Student: The target is a TonB C-terminal domain-containing protein from Bacteroidota: MKYFIAICLFTFFGTSYAQEEKVETPQIAIRIDLGETINLEGAQITFAEVLEDSRCPTDVQCVWAGRARVLILVSEPDKPEVSKEVIFGQVMQNEVKDMLLLLKEEYVIKAINIAPYPKEPGEELEYSILIRKSKKKDQ

The starting design is a 90-residue minibinder: SEEERRRIRREMKRLMLELKRILEEKYGYEIEIEFENENEPPQWKKAKPLKPGIPFPPPGNVAVKKDNNEELRRKIRRLRRLRDRFLELQ

This is the structural model for those sequences.
């Protein structure tokens, strides 16, 4: 009788302790306005252009939710600048949803979202994107 | 699987034809749907409003004024879910 109680308590606490929640790595998030360049981890990241914005304004209903397609430039020291097209929303079959801006051994930088979301059809928007740095095991 | 993708695409086609009927009859559109590429979801080839005052749609989209047409809203939501599922099965 005493051994059953001790075994059950030890087993429950032991397994719970061995299954500690993974410690989340620190994440850095930065908002970049259209035309702005920021420096993150020695790389320069530029929100260069909005190539397409077909998102459905909130004041109407649309068959599709749509998408925003943007051009982001990534420049590292002593490397050629890289142009990346990022799509927020639906992709076509021949497109890959790829939010990756920079891949390093220790961390990644990804695009997260674009703001604002349109309210009225034809509205001019002051665009910004959110990017995030994460450690690789947090990808 | 390919079979599941084809099944979903057939359901999308059926639903887009139903939406075409509603949009043309009740909302004043002229609509053409593209079915040619089996590897893509069916697409709105043309969506021309025939009346003034209809909201200007984003490119490749169809937009209507919000109203109390629950049938329209349900079909749009279902179509969007089917499209998402189809693209997940690449």
């Amino acid at each position: 009788m005493k051994y059953f109680i001790a075994i059950c308590l030890f087993t429950f606490f032991g397994t719970s302790y061995a299954q500690e929640e993974k410690v989340e790595t620190p994440q850095i998030a930065i908002r970049i306005d259209l035309g702005e360049t920021i420096n993150l981890e020695g790389a320069q990241i530029t929100f260069a252009e909005v190539l397409e914005d077909s998102r459905c304004p909130t004041d109407v209903q649309c068959v599709w939710a749509g998408r925003a397609r943007v051009l982001i430039l990534v420049s590292e020291p002593d490397k050629p600048e890289v142009s990346k097209e990022v799509i927020f929303g639906q992709v076509m079959q021949n497109e890959v949803k790829d939010m990756l801006l920079l891949l390093k051994e220790e961390y990644v930088i990804k695009a997260i979202n674009i703001a604002p979301y349109p309210k009225e059809p034809g509205e001019e928007l002051e665009y910004s994107i959110l990017i995030r740095k994460s450690k690789k095991k947090d990808q | 699987s390919e079979e599941e993708r084809r099944r979903i695409r057939r359901e999308m086609k059926r639903l887009m034809l139903e939406l075409k009927r509603i949009l043309e009859e009740k909302y004043g559109y002229e609509i053409e749907i593209e079915f040619e590429n089996e590897n893509e979801p069916p697409q709105w080839k043309k969506a021309k409003p025939l009346k003034p005052g209809i909201p200007f749609p984003p490119p490749g989209n169809v937009a209507v004024k919000k109203d109390n047409n629950e049938e329209l809203r349900r079909k749009i939501r279902r179509l969007r879910r089917l499209r998402d599922r189809f693209l997940e099965l690449q």

How does it sit on the target?

Tutor: All structures and binding changes here are computed predictions, not observations. Binder loop residues V62 and V64 pair backbone to backbone with target V63 and Q61. Binder W44, N61, L79, R80 and R83 gather around target W64, while binder E40, L87 and Q90 rest against target Q93.

Student: Is the mutant with R5->N and K66->Q a weaker or stronger partner for the target?

Tutor: Weaker, the prediction suggests. Binder K66 hydrogen-bonds to the backbone of target T58 and lies against D59 and V60, whereas R5 only grazes target Q93. Losing a positive charge beside an aspartate may hurt, but the mutant has no reliable placement to confirm that.

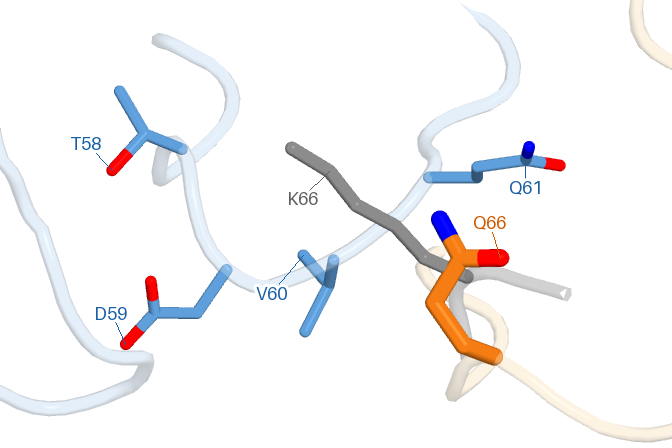
K66->Q with target T58, D59, V60 and Q61, showing the old side chain in gray, the new in orange and the target in blue. Throughout, dashed lines are the polar contacts of just the one model drawn; the discussion ignores those that don't recur across predictions.

Student: Which way do I76->Y and L79->W shift affinity?

Tutor: Downward; predicted affinity drops. Binder I76 sits against target C62 and V63, and binder L79 against target W64. Bulky rings might crowd this patch, though where they would settle is uncertain.

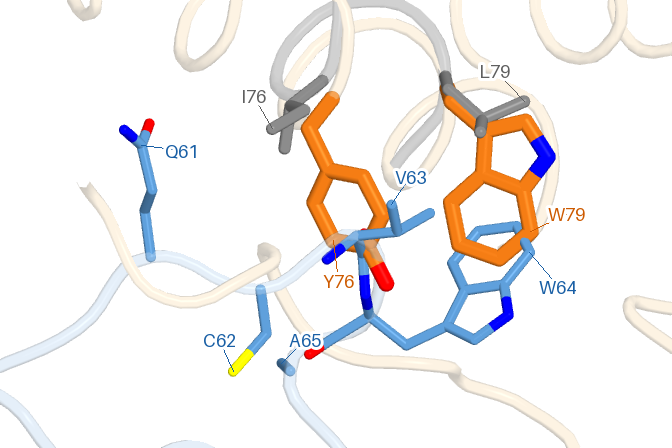
I76->Y and L79->W overlaid on the earlier pose, with target Q61 through A65.

Student: Would A63->S with R73->A compromise the binder's hold?

Tutor: Yes, it is expected to loosen. Binder A63 and R73 make only glancing contact around target Q61. The mutant cannot be placed with confidence, and such light contacts do not explain the loss.

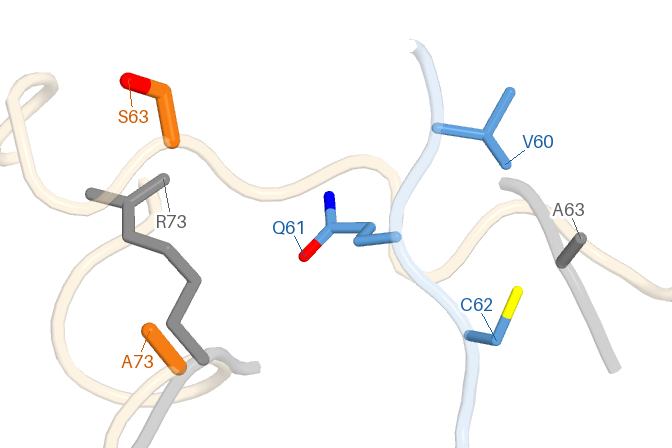
A63->S and R73->A overlaid on the earlier pose, with target V60, Q61 and C62.

Student: Do R5->Q and K65->L make a weaker or stronger partner?

Tutor: Weaker, as modelled, with no dependable bound arrangement. Originally binder R5 brushes target Q93, and K65 hydrogen-bonds through its backbone to target Q61. Leucine has the same backbone, so that bond offers no obvious explanation.

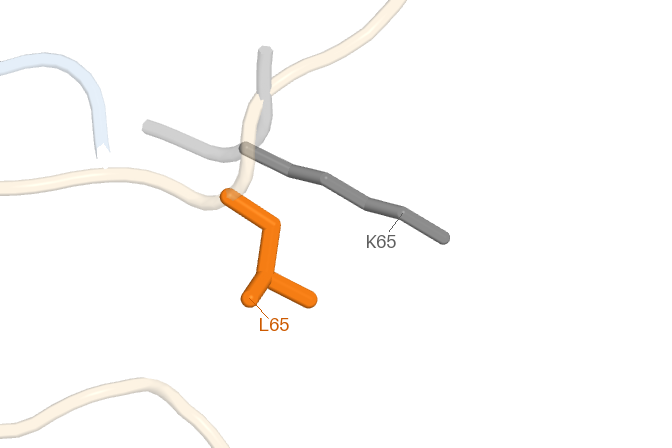
The binder's K65->L mutation.

Student: Predict how I76->K, R83->M and D84->W shift affinity.

Tutor: Downward, by the computation, and the new contacts are unclear. Lysine puts a charge where binder I76 meets nonpolar target C62 and V63, and methionine cannot reproduce R83's hydrogen bond to target Q90. Either could matter, as could replacing D84, although it has no lasting contact.

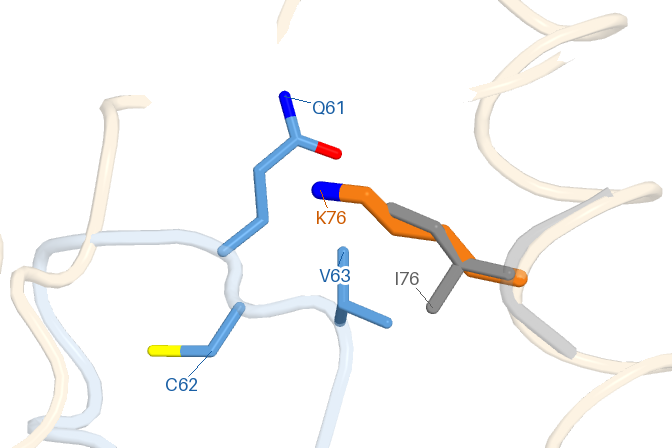
I76->K overlaid on the earlier pose, with target Q61, C62 and V63.

Student: Would L23->E, R80->E and R83->E compromise the hold?

Tutor: Yes, a weaker hold is predicted. Binder R80 hydrogen-bonds to the backbone of target C62 and V63, both arginines flank target W64, and L23 skims target V63. The mutant's position is unresolved, but glutamate is shorter and cannot donate arginine's hydrogen bonds, a plausible cost. The starting design remains the best so far.

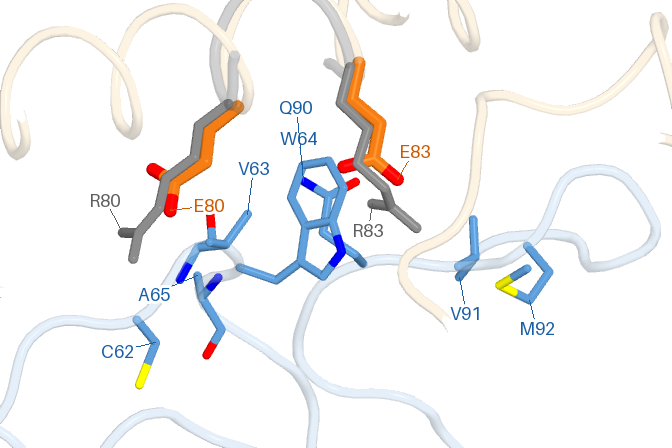
R80->E and R83->E overlaid on the earlier pose, with target C62 through A65 and Q90 through M92.

Student: Is the F56->K mutant a weaker or stronger partner?

Tutor: Much stronger, according to the prediction, and it becomes the best design so far. Binder F56 grazes target P121, and lysine grazes both P121 and G122. Elsewhere, binder P58 gains contact with target P57, while N61 loses its bond to target V63 and I76 its contact with target C62. Lysine may suit a largely exposed loop position better than phenylalanine, but the contacts do not explain so large a gain.

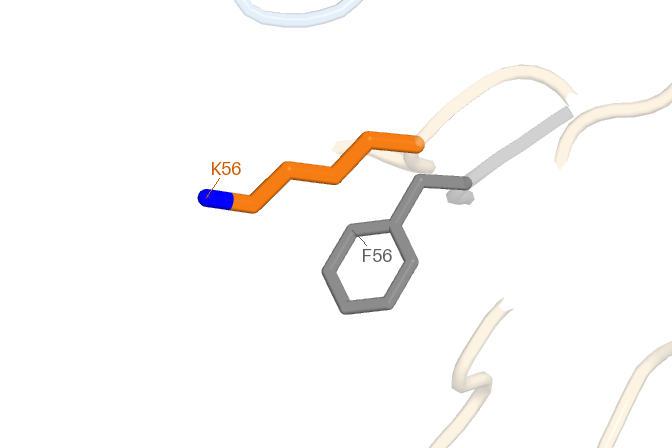
The binder's F56->K mutation.

Student: In which direction do N61->H and I76->D move affinity from there?

Tutor: Sharply downward, as computed. Binder N61 now hydrogen-bonds to the backbone of target S54 and W64, and I76 leans on target V63. Histidine may fit that bonding geometry poorly, and aspartate is a poor neighbor for valine, though there is no trustworthy mutant complex to check.

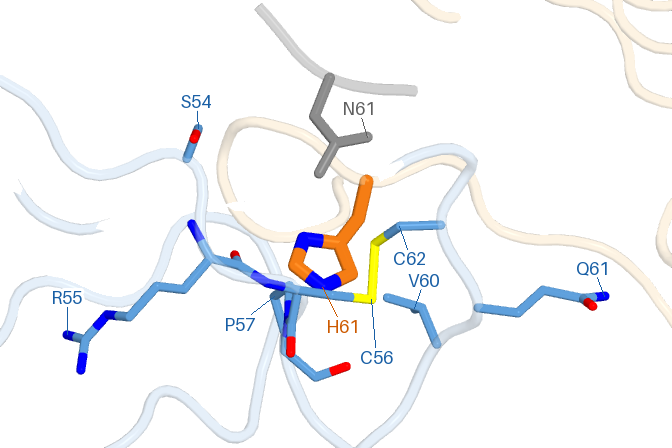
N61->H overlaid on the earlier pose, with target S54 through P57 and V60 through C62.

Student: Would R5->I, V62->S and L87->F compromise the hold?

Tutor: Yes, severely, in the prediction, which leaves the docking uncertain. In the best design so far, R5 hydrogen-bonds to target Q93, L87 rests against that glutamine, and V62 pairs with target V63. Isoleucine cannot make arginine's bond, and serine could keep the backbone pairing but would probably sacrifice valine's nonpolar packing.

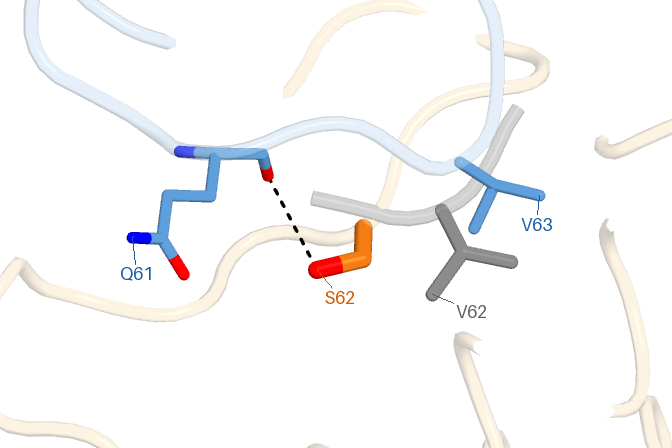
V62->S with target Q61 and V63.

Student: Is the partner with N61->Q and K66->L weaker or stronger?

Tutor: Far weaker, as modelled, and without a clear placement. Glutamine's extra carbon may misalign the amide that binder N61 offers target S54 and W64. Leucine also lacks the amine with which K66 reaches target T58, so the blame cannot be assigned.

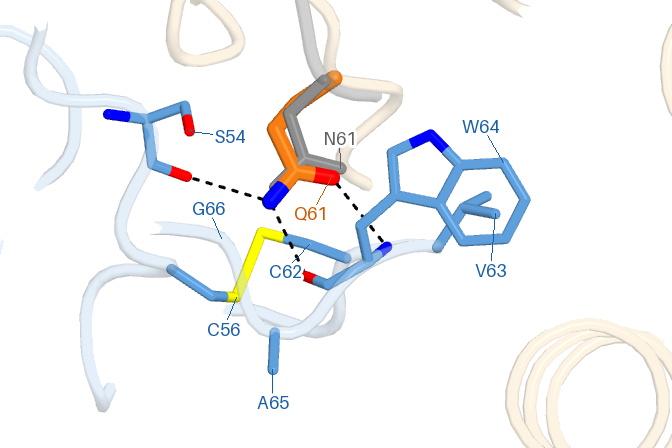
N61->Q with target S54, C56 and C62 through G66.

Student: Predict the shift in affinity with L19->M and I54->L.

Tutor: Upward; computed affinity rises, and both join the best design so far. Binder L19 has no persistent contact, but methionine reaches target V63. Position 54 makes no steady contact either way. A longer, flexible, nonpolar side chain covering that valine is a plausible reason, although neither mutation appears alone.

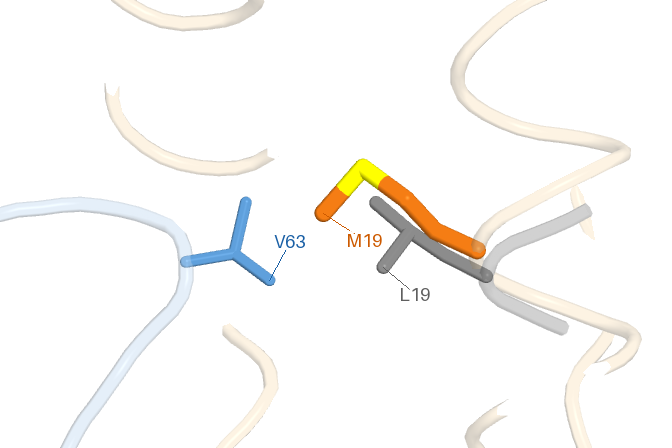
L19->M with target V63.

Student: Would L72->W and R80->I compromise the hold?

Tutor: Yes, a large loss is expected. Binder L72 has no regular target partner, but R80 bonds to the backbone of target C62 and V63 and lines W64. Isoleucine has neither that reach nor those donors, which may be why no convincing complex emerges.

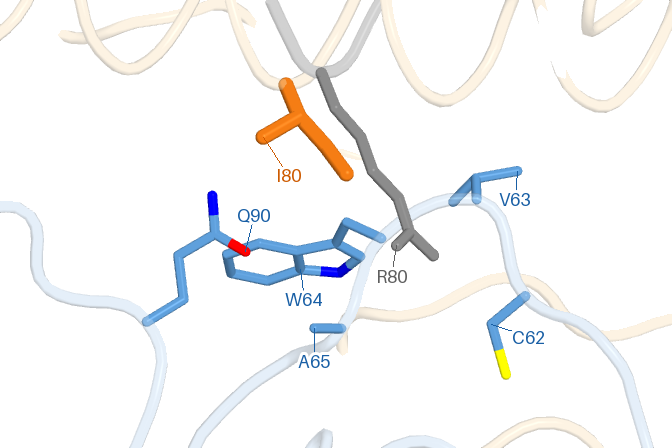
R80->I with target C62 through A65 and Q90.

Student: Do R21->E, P41->I and D84->E give a weaker or stronger partner?

Tutor: Stronger, it is predicted, and all three carry forward. None of the original residues steadily touches the target, and afterward only binder I41 brushes target W64. Extra nonpolar cover there might help, as might altered charge or loop flexibility, but the contributions cannot be separated.

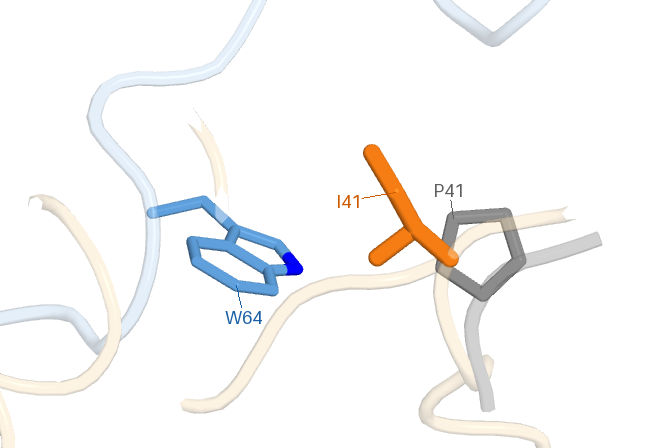
P41->I with target W64.

Student: Which way does K46->G shift affinity?

Tutor: Downward, in the model. Neither residue at this binder strand position keeps contact with the target. Glycine generally destabilizes strands, so it may unsettle the one carrying binder W44.

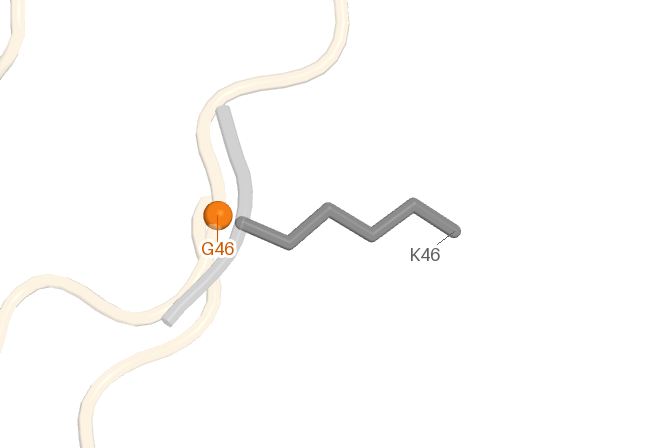
The binder's K46->G mutation.

Student: Would R14->E, K46->G and N68->D together compromise the hold?

Tutor: Yes, the predicted hold is weaker than in the best design so far. These binder positions lack stable target contacts before and after. K46->G is unfavorable alone, so it may account for the loss.

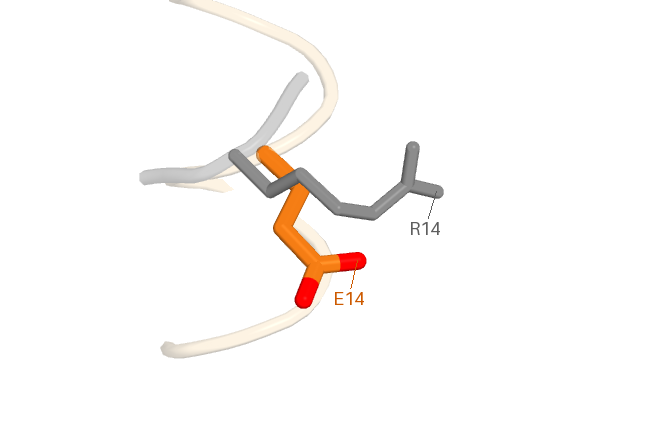
The binder's R14->E mutation.

Student: With just K46->G and N68->D, is the partner weaker or stronger?

Tutor: Weaker than the best design so far, as computed. Neither position engages the target, and N68->D apparently does not make up for the glycine.

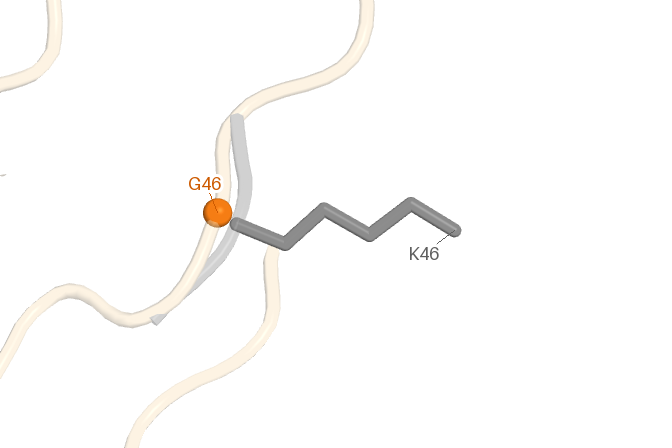
K46->G in the binder that also carries N68->D.

Student: Predict the direction for I33->D.

Tutor: Downward; affinity is expected to fall. Neither residue holds on to the target directly, yet binder W44 loses contact with target W64, P55 with target P121, and K65 its backbone bond to target Q61. A charge in this binder strand may disturb the fold supporting the interface.

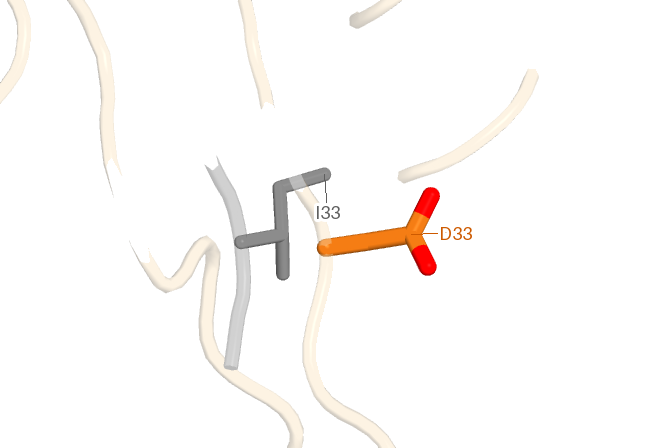
The binder's I33->D mutation.

Student: Would I8->L compromise the hold?

Tutor: Yes, the modelled hold weakens. Both side chains sit in the binder's first helix without sustained target contact, so the contacts leave this result unexplained.

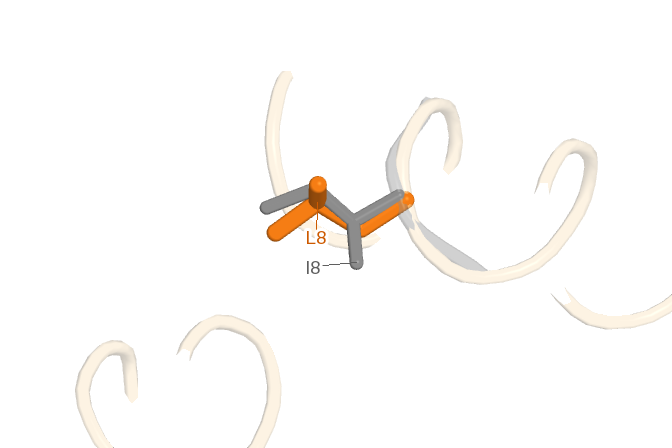
The binder's I8->L mutation.

Student: Is the mutant with W44->M, F86->N and L87->Q a weaker or stronger partner?

Tutor: Much weaker, by prediction. Binder W44 covers target V63 and W64, whereas methionine keeps only V63. Binder position 86 loses its faint touch on target Q93, and position 87 trades packing there for a hydrogen bond to target V91's backbone. Binder R83 gains a bond to target Q90, while P55 leaves target P121. The new polar bonds seemingly fail to repay the lost packing.

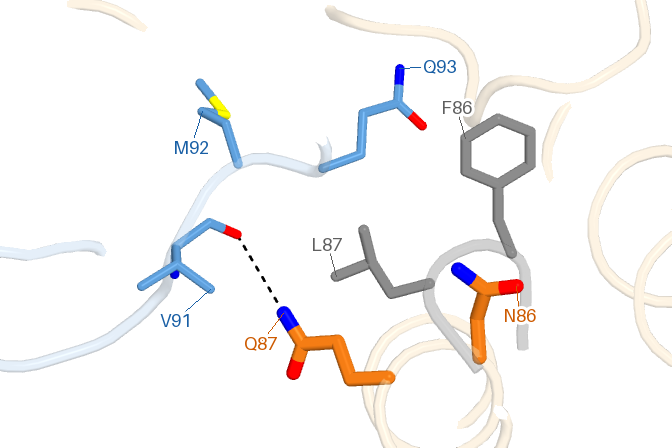
L87->Q and F86->N with target V91, M92 and Q93.

Student: Which design is best overall?

Tutor: The one carrying L19->M, R21->E, P41->I, I54->L, F56->K and D84->E. It has a confidently modelled interface and is predicted to bind far better than the start: SEEERRRIRREMKRLMLEMKEILEEKYGYEIEIEFENENEIPQWKKAKPLKPGLPKPPPGNVAVKKDNNEELRRKIRRLRRLRERFLELQ

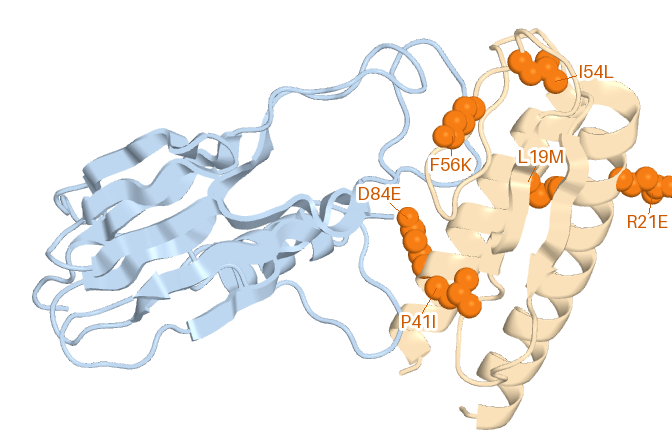
The final complex, with the target pale blue, the binder pale orange and side chains that differ from the start as orange spheres.

Student: What does this target want from a binder?

Tutor: The predictions favor backbone pairing from binder V62 and V64 to target V63 and Q61, with nonpolar cover over target V63 and W64 from binder M19, W44, I76 and L79. They also favor hydrogen-bond donors of suitable reach facing the target's loop backbone: asparagine at binder 61, lysine at 66, and arginine at 80 and 83. Binder R5, E40, L87 and Q90 hold the edge at target Q93. Much of this rests on contacts and combined mutations; the clearest single preference is lysine over phenylalanine at binder 56.

The predictions disfavor mutants that put charge or bulky rings at binder 76, replace those donors, or give up the tryptophan at 44. They also argue against glycine at 46, aspartate at 33 and even leucine at 8, so binder positions without a steady target contact need care too.